Researcher: The target is the bacillithiol system redox-active protein YtxJ from Flavobacteriales: MENWRTLNTIEGIDAIIEASNHKPQIIFKHSTTCGISANAHHKLENDFSELEGKVDFYYLDLLANRPISNAVADKTGVLHQSPQIILLKNGEVAYTVTHLAINPTKIAEHL

The starting nanobody, numbered sequentially along its chain, is: DVQLQASGGGSVQAGGSLRLSCVASQNVSGFNTIGWYRQVPGSQRERVALIAIQYITYAGSVEGRFTISRDNAKNSIYLQMNNLKPEDSAVYYCRALTNEPYWGQGTQVTVSS

Structure prediction before any mutation:
């Protein structure tokens, strides 16, 4: 997805949290070896227009970035899940959802 | 919906103690996070203490003086505030995160020097 940024550094997490004071930020945790993650990825790709222009969207590849994924859980207080959406606004988690409940329209309702 | 009722604020001299309470309308063990935030007029709301599933964390300015705790049987969390300073004066709010956040009404803490 051209509109999806990549989260692959610890410093990137702090930058995302700070940026959430100005524009909603989304972290999407995804595992390439999980069918539920593939389903969530498909939904987000197909209906990304619900979010486009309204958020900065970050893709976190869990297999390549385990330390980054752990740091996200530590900094947000939200226990790690896969797949997982974490929406940040004003430096805090505004919405989180996992697995088959991931739905772009529902995410957009929390912007 | 989660409803949160905060209480226990008041006025105290510097060096004193207060205990804040927050009662939730449902079982507090099911939240992603639950904790205390504070705000002075004209400033952003800041995190004070947070219970997450795997850890408890404190703002650096209160660490060692404040203790957050949870009583699941009473659907409550508490903030024990010791050695209070004038800088701790603020409206204190409890916050719970399920899939989305819920806030209690604030309780005023005033610490006079």

Modeller: Every structure and outcome here is a prediction, with no measured affinity behind it.

Researcher: Quick sanity check on E100Q+P101I in CDR3: gain, loss, or wash?

Modeller: A large predicted loss. Binder E100 hydrogen-bonds to and packs against target H110, while P101 rests on target A94. The variant has no reliable docked position. Removing the charge or adding a branched side chain could be responsible, but the pair doesn't separate them. The starting design remains the template, the best so far.

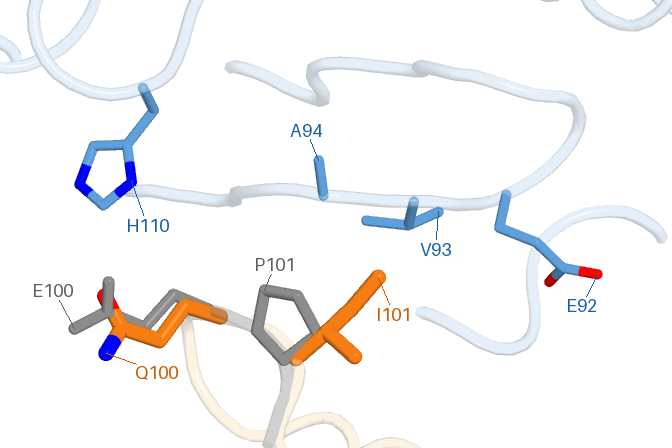
E100Q+P101I near target E92, V93, A94 and H110, with old side chains gray, new ones orange and target residues blue. These views use one predicted model apiece and draw its polar contacts as dashes; only those that persist from model to model count as bonds in the text.

Researcher: Would you expect Y55L+N99T to help this binder engage the target?

Modeller: No, it should hinder engagement badly. Y55 in CDR2 hydrogen-bonds to the backbone of target A73, D74 and G77. N99 in CDR3 lies against target Y95 and bonds to the T96 backbone through both its side chain and main chain. Leucine lacks the hydroxyl and threonine has less reach, so either could explain why no convincing complex emerges.

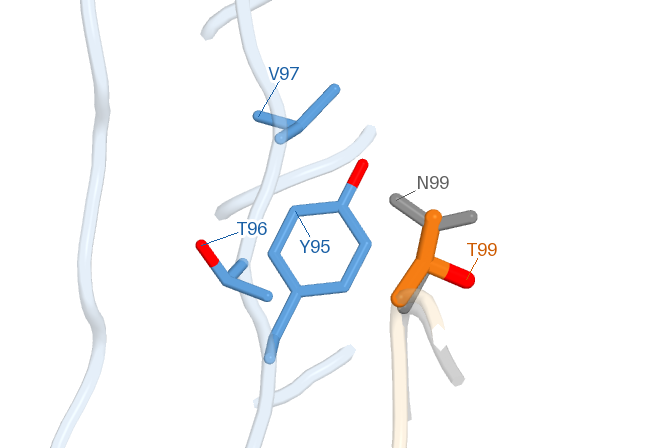
N99T beside target Y95, T96 and V97.

Researcher: Is the N32I variant predicted to be the better binder here?

Modeller: No, predicted far worse. N32 in CDR1 only grazes target G77, V78, L79 and T96, yet with isoleucine the binder's placement becomes uncertain. Such light contacts don't explain so large a drop.

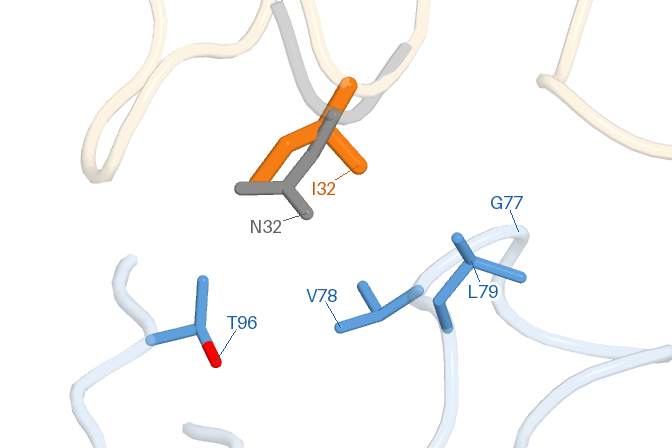
N32I near target G77, V78, L79 and T96.

Researcher: Can I order R95E without worrying about losing binding?

Modeller: No, predicted binding drops sharply. R95 in CDR3 donates a hydrogen bond to the backbone of target V93. Glutamate cannot do that, and it would bring negative charge near target E92. Both may contribute to the lack of a credible pose.

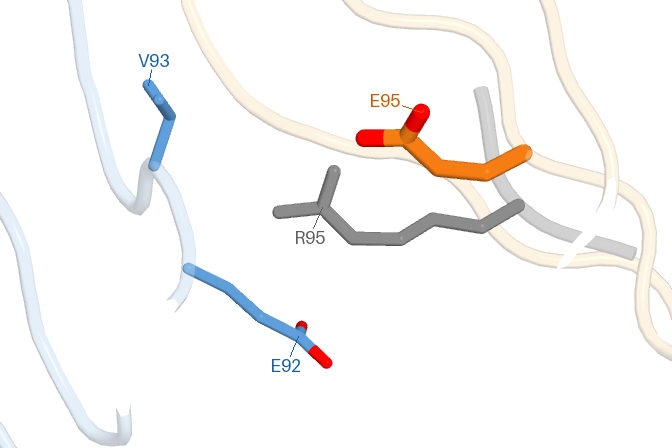
R95E near target E92 and V93.

Researcher: Suppose N32L were introduced. What would happen to binding?

Modeller: It is expected to weaken greatly, again without a dependable pose. Leucine branches farther from the backbone than isoleucine but fares poorly too. Target V78 and L79 are hydrophobic, yet a greasy side chain here doesn't seem to exploit them.

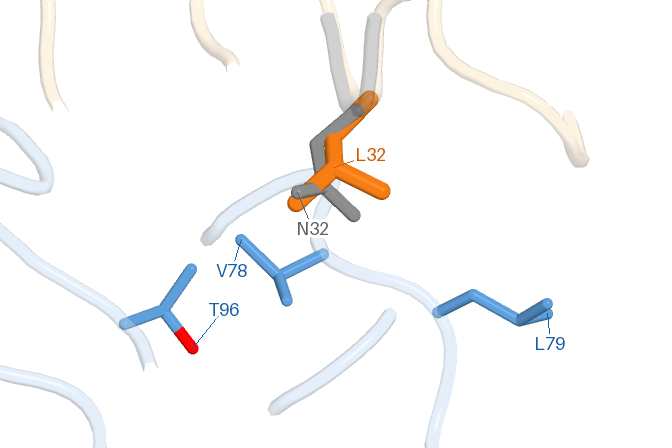
N32L near target V78, L79 and T96.

Researcher: And N32D: gain, loss, or wash?

Modeller: A heavy computed loss, with no trustworthy docking. Aspartate keeps nearly the shape of asparagine but replaces its hydrogen-bond-donating amide with a negative charge. Size alone therefore seems insufficient at this position.

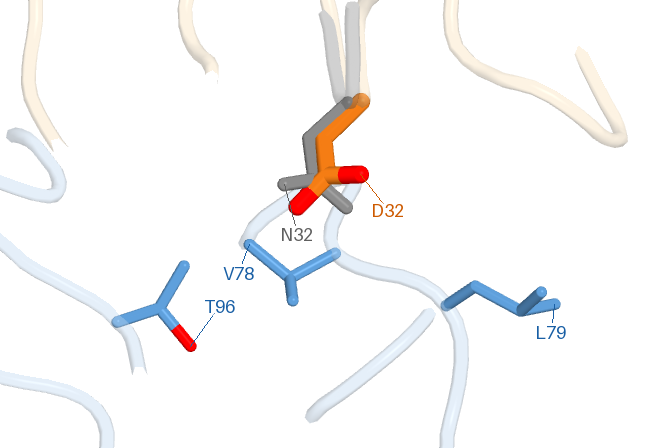
N32D alongside target V78, L79 and T96.

Researcher: Would you expect L97P to help engagement?

Modeller: No, it should hinder it severely. L97 in CDR3 packs against V93 on a target strand, and the variant cannot be placed with confidence. Proline shortens the hydrophobic side chain and constrains the backbone, which could disrupt both that contact and the loop.

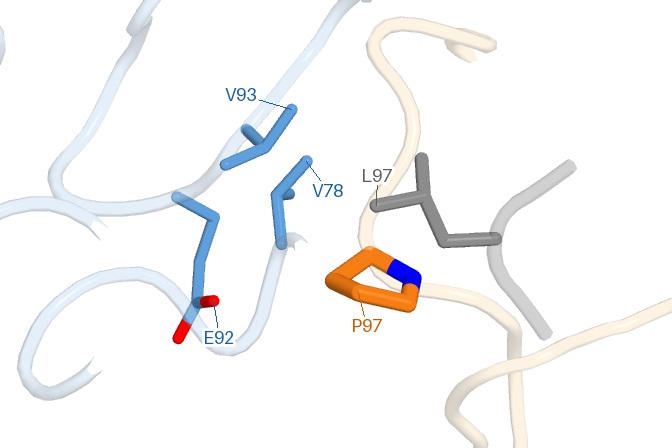
L97P laid onto the earlier design's pose, near target V78, E92 and V93.

Researcher: Is N32S predicted to be the better binder?

Modeller: No, predicted much worse. Serine still brushes target G77 but loses the light contacts with V78, L79 and T96. With hydrophobic, acidic and small polar replacements all unfavorable, I infer that the asparagine amide matters specifically, perhaps by shaping CDR1.

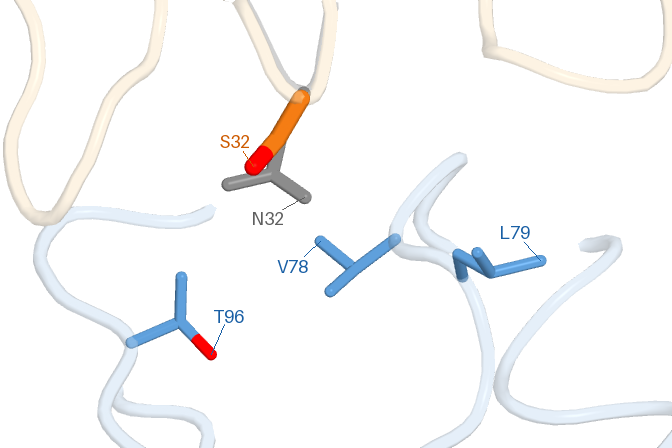
N32S close to target V78, L79 and T96.

Researcher: Can I order I53Y without risking binding?

Modeller: No, expect a steep drop. I53 in CDR2 packs against L79 in a target loop, a pairing of aliphatic side chains. With tyrosine, no well-defined complex forms in the model. Its long, flat ring may be a poor substitute for isoleucine's compact branching.

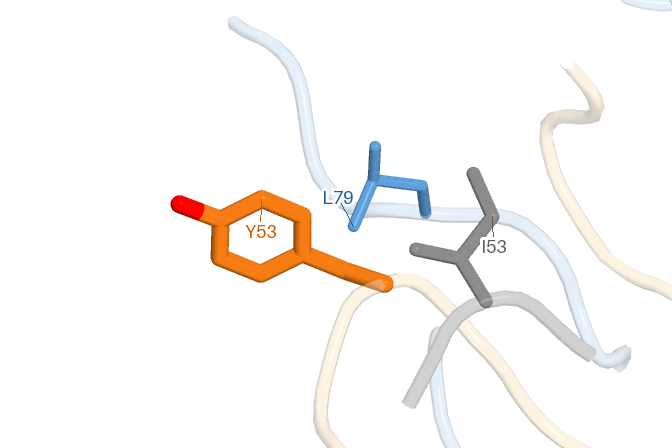
I53Y beside target L79.

Researcher: Suppose we introduce N99L. What happens?

Modeller: Predicted binding weakens. Leucine keeps the packing on target Y95 and the main-chain hydrogen bond with T96, but cannot make asparagine's side-chain bond to the T96 backbone. It gains no contact in return, which probably explains the decline. The template is still the starting design.

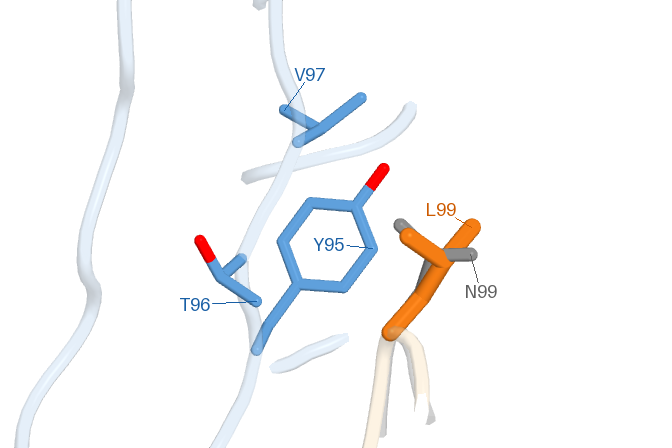
N99L next to target Y95, T96 and V97.

Researcher: Quick check on T33N: gain, loss, or wash?

Modeller: A predicted gain. T33 in CDR1 simply rests against target G77, whereas asparagine also hydrogen-bonds to its backbone. Glycine leaves its main chain accessible, and the longer amide seems suited to reaching it. Binder A52 loses its packing on G77, but the balance is favorable, and T33N joins the template.

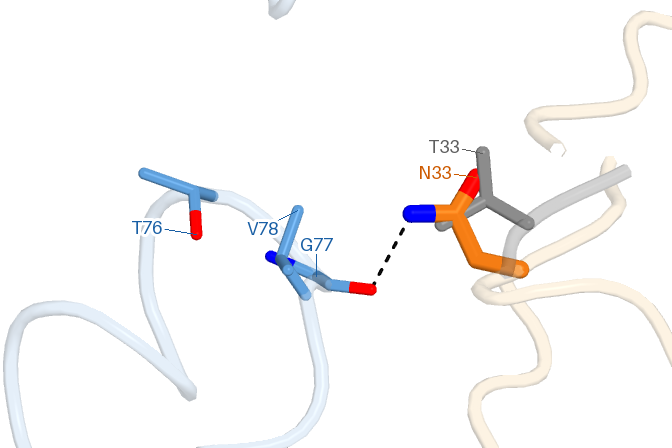
T33N near target T76, G77 and V78.

Researcher: Would you expect P101A to help this template engage the target?

Modeller: Yes, it should help, and it is carried forward. Binder P101 packs on target A94, while alanine only skims V93 and A94. Binder A52 regains target G77, and N99 loses its packing on target Y95. Those contacts don't clearly explain the gain. Replacing proline does free a backbone NH, which may suit the neighboring target strand.

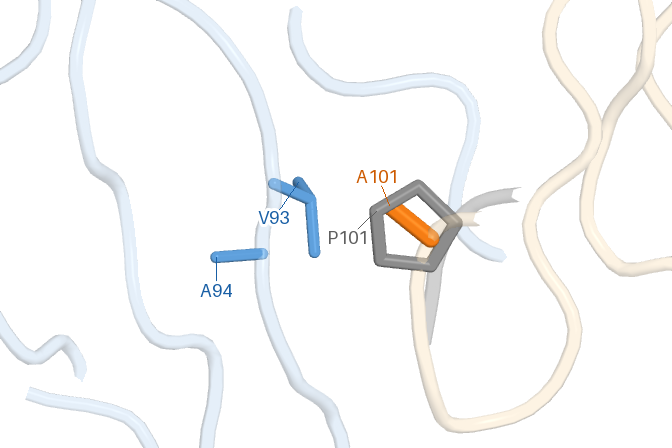
P101A beside target V93 and A94.

Researcher: Is L50V predicted to be the better binder?

Modeller: No, predicted worse. L50 in CDR2 touches target G77 only lightly, and the shorter valine has no consistent target contact. Binder N33 also loses its hydrogen bond to G77, so leucine may help hold that part of the interface in place.

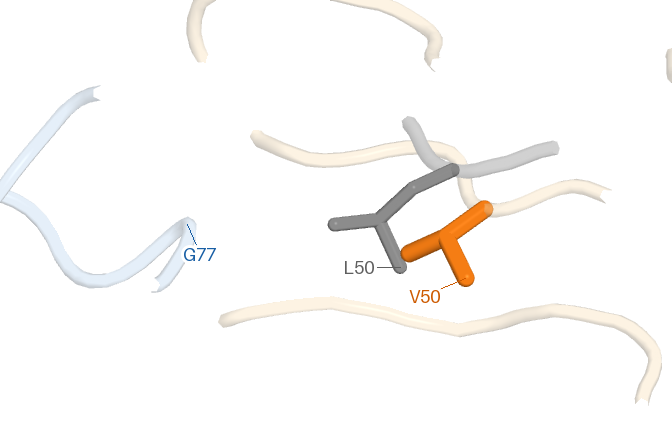
L50V near target G77.

Researcher: Can I order N32S+Y55K without worrying about binding?

Modeller: No, modelled binding falls a long way. Serine again just brushes target G77. In this template Y55 packs on target D74 and bonds to the backbone of A73 and D74, but lysine finds no lasting partner despite the nearby acid. Binder Q54 also comes off target L79. N32S was very unfavorable alone, so lysine's share is unclear.

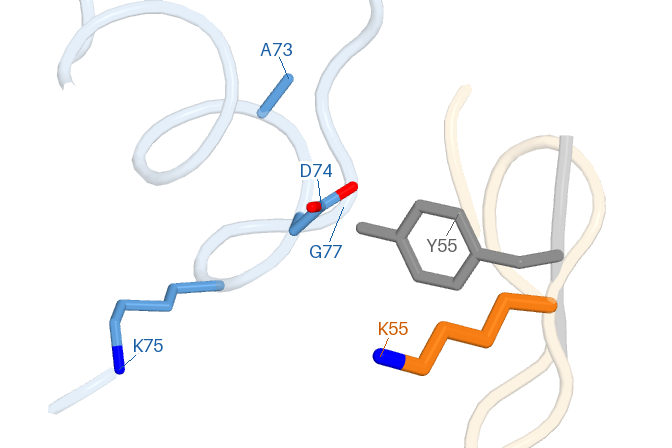
Y55K near target A73, D74, K75 and G77.

Researcher: Suppose I53L were introduced. What would happen to binding?

Modeller: It is predicted to weaken substantially. Leucine still packs on target L79, but the binder sits differently. Its R47 gains a bond to the backbone of target D74, L50 packs on target G77, and A52 reaches L79. Meanwhile, framework residues Y37 and R47 lose their hold on target E92, including the salt bridge. Isoleucine's exact shape may support an orientation that keeps E92 engaged.

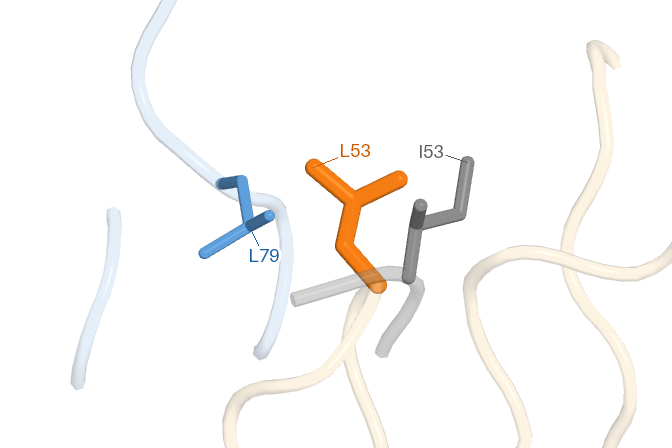
I53L beside target L79, with the old binder laid onto the new pose.

Researcher: Sanity check on Y55W+N99M: gain, loss, or wash?

Modeller: A computed gain, and both enter the template. Tryptophan gives up tyrosine's backbone hydrogen bonds and its packing on target D74, instead spreading across target A73, G77 and L79. By this step, binder N99 makes only its main-chain bond with target T96. Methionine keeps that and adds packing on target Y95 and V97, the latter a contact leucine didn't make. Broader nonpolar contact plausibly helps, though neither substitution can be credited alone.

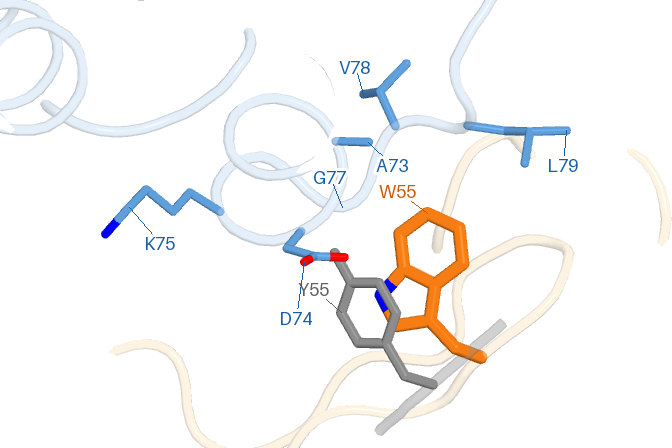
Y55W among target A73, D74, K75, G77, V78 and L79.

Researcher: Would you expect L97Q to help engagement?

Modeller: No, it should hinder it considerably. Glutamine still packs on target V93, but sets a polar amide against a hydrophobic side chain without gaining a hydrogen bond to the target. Together with the proline result, this suggests the position needs leucine's nonpolar bulk. The template stays unchanged.

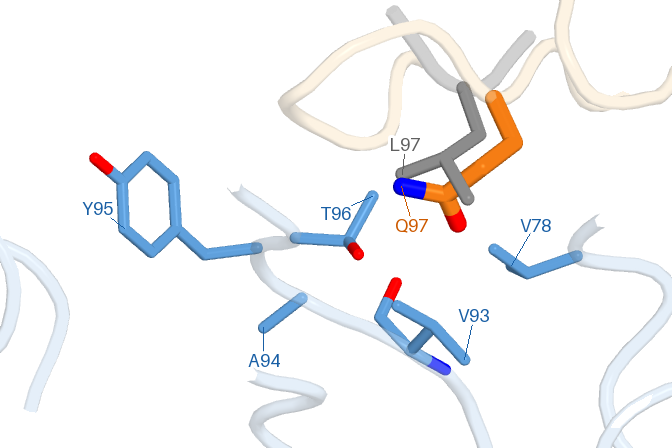
L97Q near target V78, V93, A94, Y95 and T96.

Researcher: Which design comes out best overall?

Modeller: The one carrying T33N+Y55W+N99M+P101A, predicted to be far better than the start and to have a confident interface. Its A101 forms a main-chain hydrogen bond with target A94, consistent with the benefit of freeing that NH. Its sequence is: DVQLQASGGGSVQAGGSLRLSCVASQNVSGFNNIGWYRQVPGSQRERVALIAIQWITYAGSVEGRFTISRDNAKNSIYLQMNNLKPEDSAVYYCRALTMEAYWGQGTQVTVSS

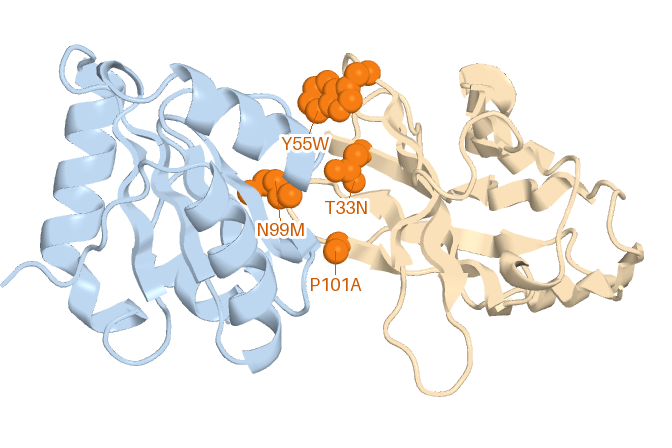
The final complex, with the target pale blue, the binder pale orange and side chains that differ from the start as orange spheres.

Researcher: What does this target want from a binder?

Modeller: The predictions favor holding two regions together. At the target's helix end and loop, A73 to L79, they favor an amide at binder position 33 to bond with the G77 backbone, and nonpolar packing from A52, I53 and W55, with Q54 also against target L79.

Along the target strand from E92 to V97, they favor binder Y37 and R47 engaging E92, R95 bonding to the V93 backbone, and L97 covering its side chain. Binder M99 and A101 pair with the strand's main chain, methionine adds packing, and E100 meets target H110. The support for W55 and M99 applies to them as a pair.

The predictions argue against replacing binder N32, shortening L50, reshaping I53, reversing the charge at 95, or putting proline or a polar amide at 97. Light contact does not make a position free to change, and new contacts may not repay losing the hold on target E92.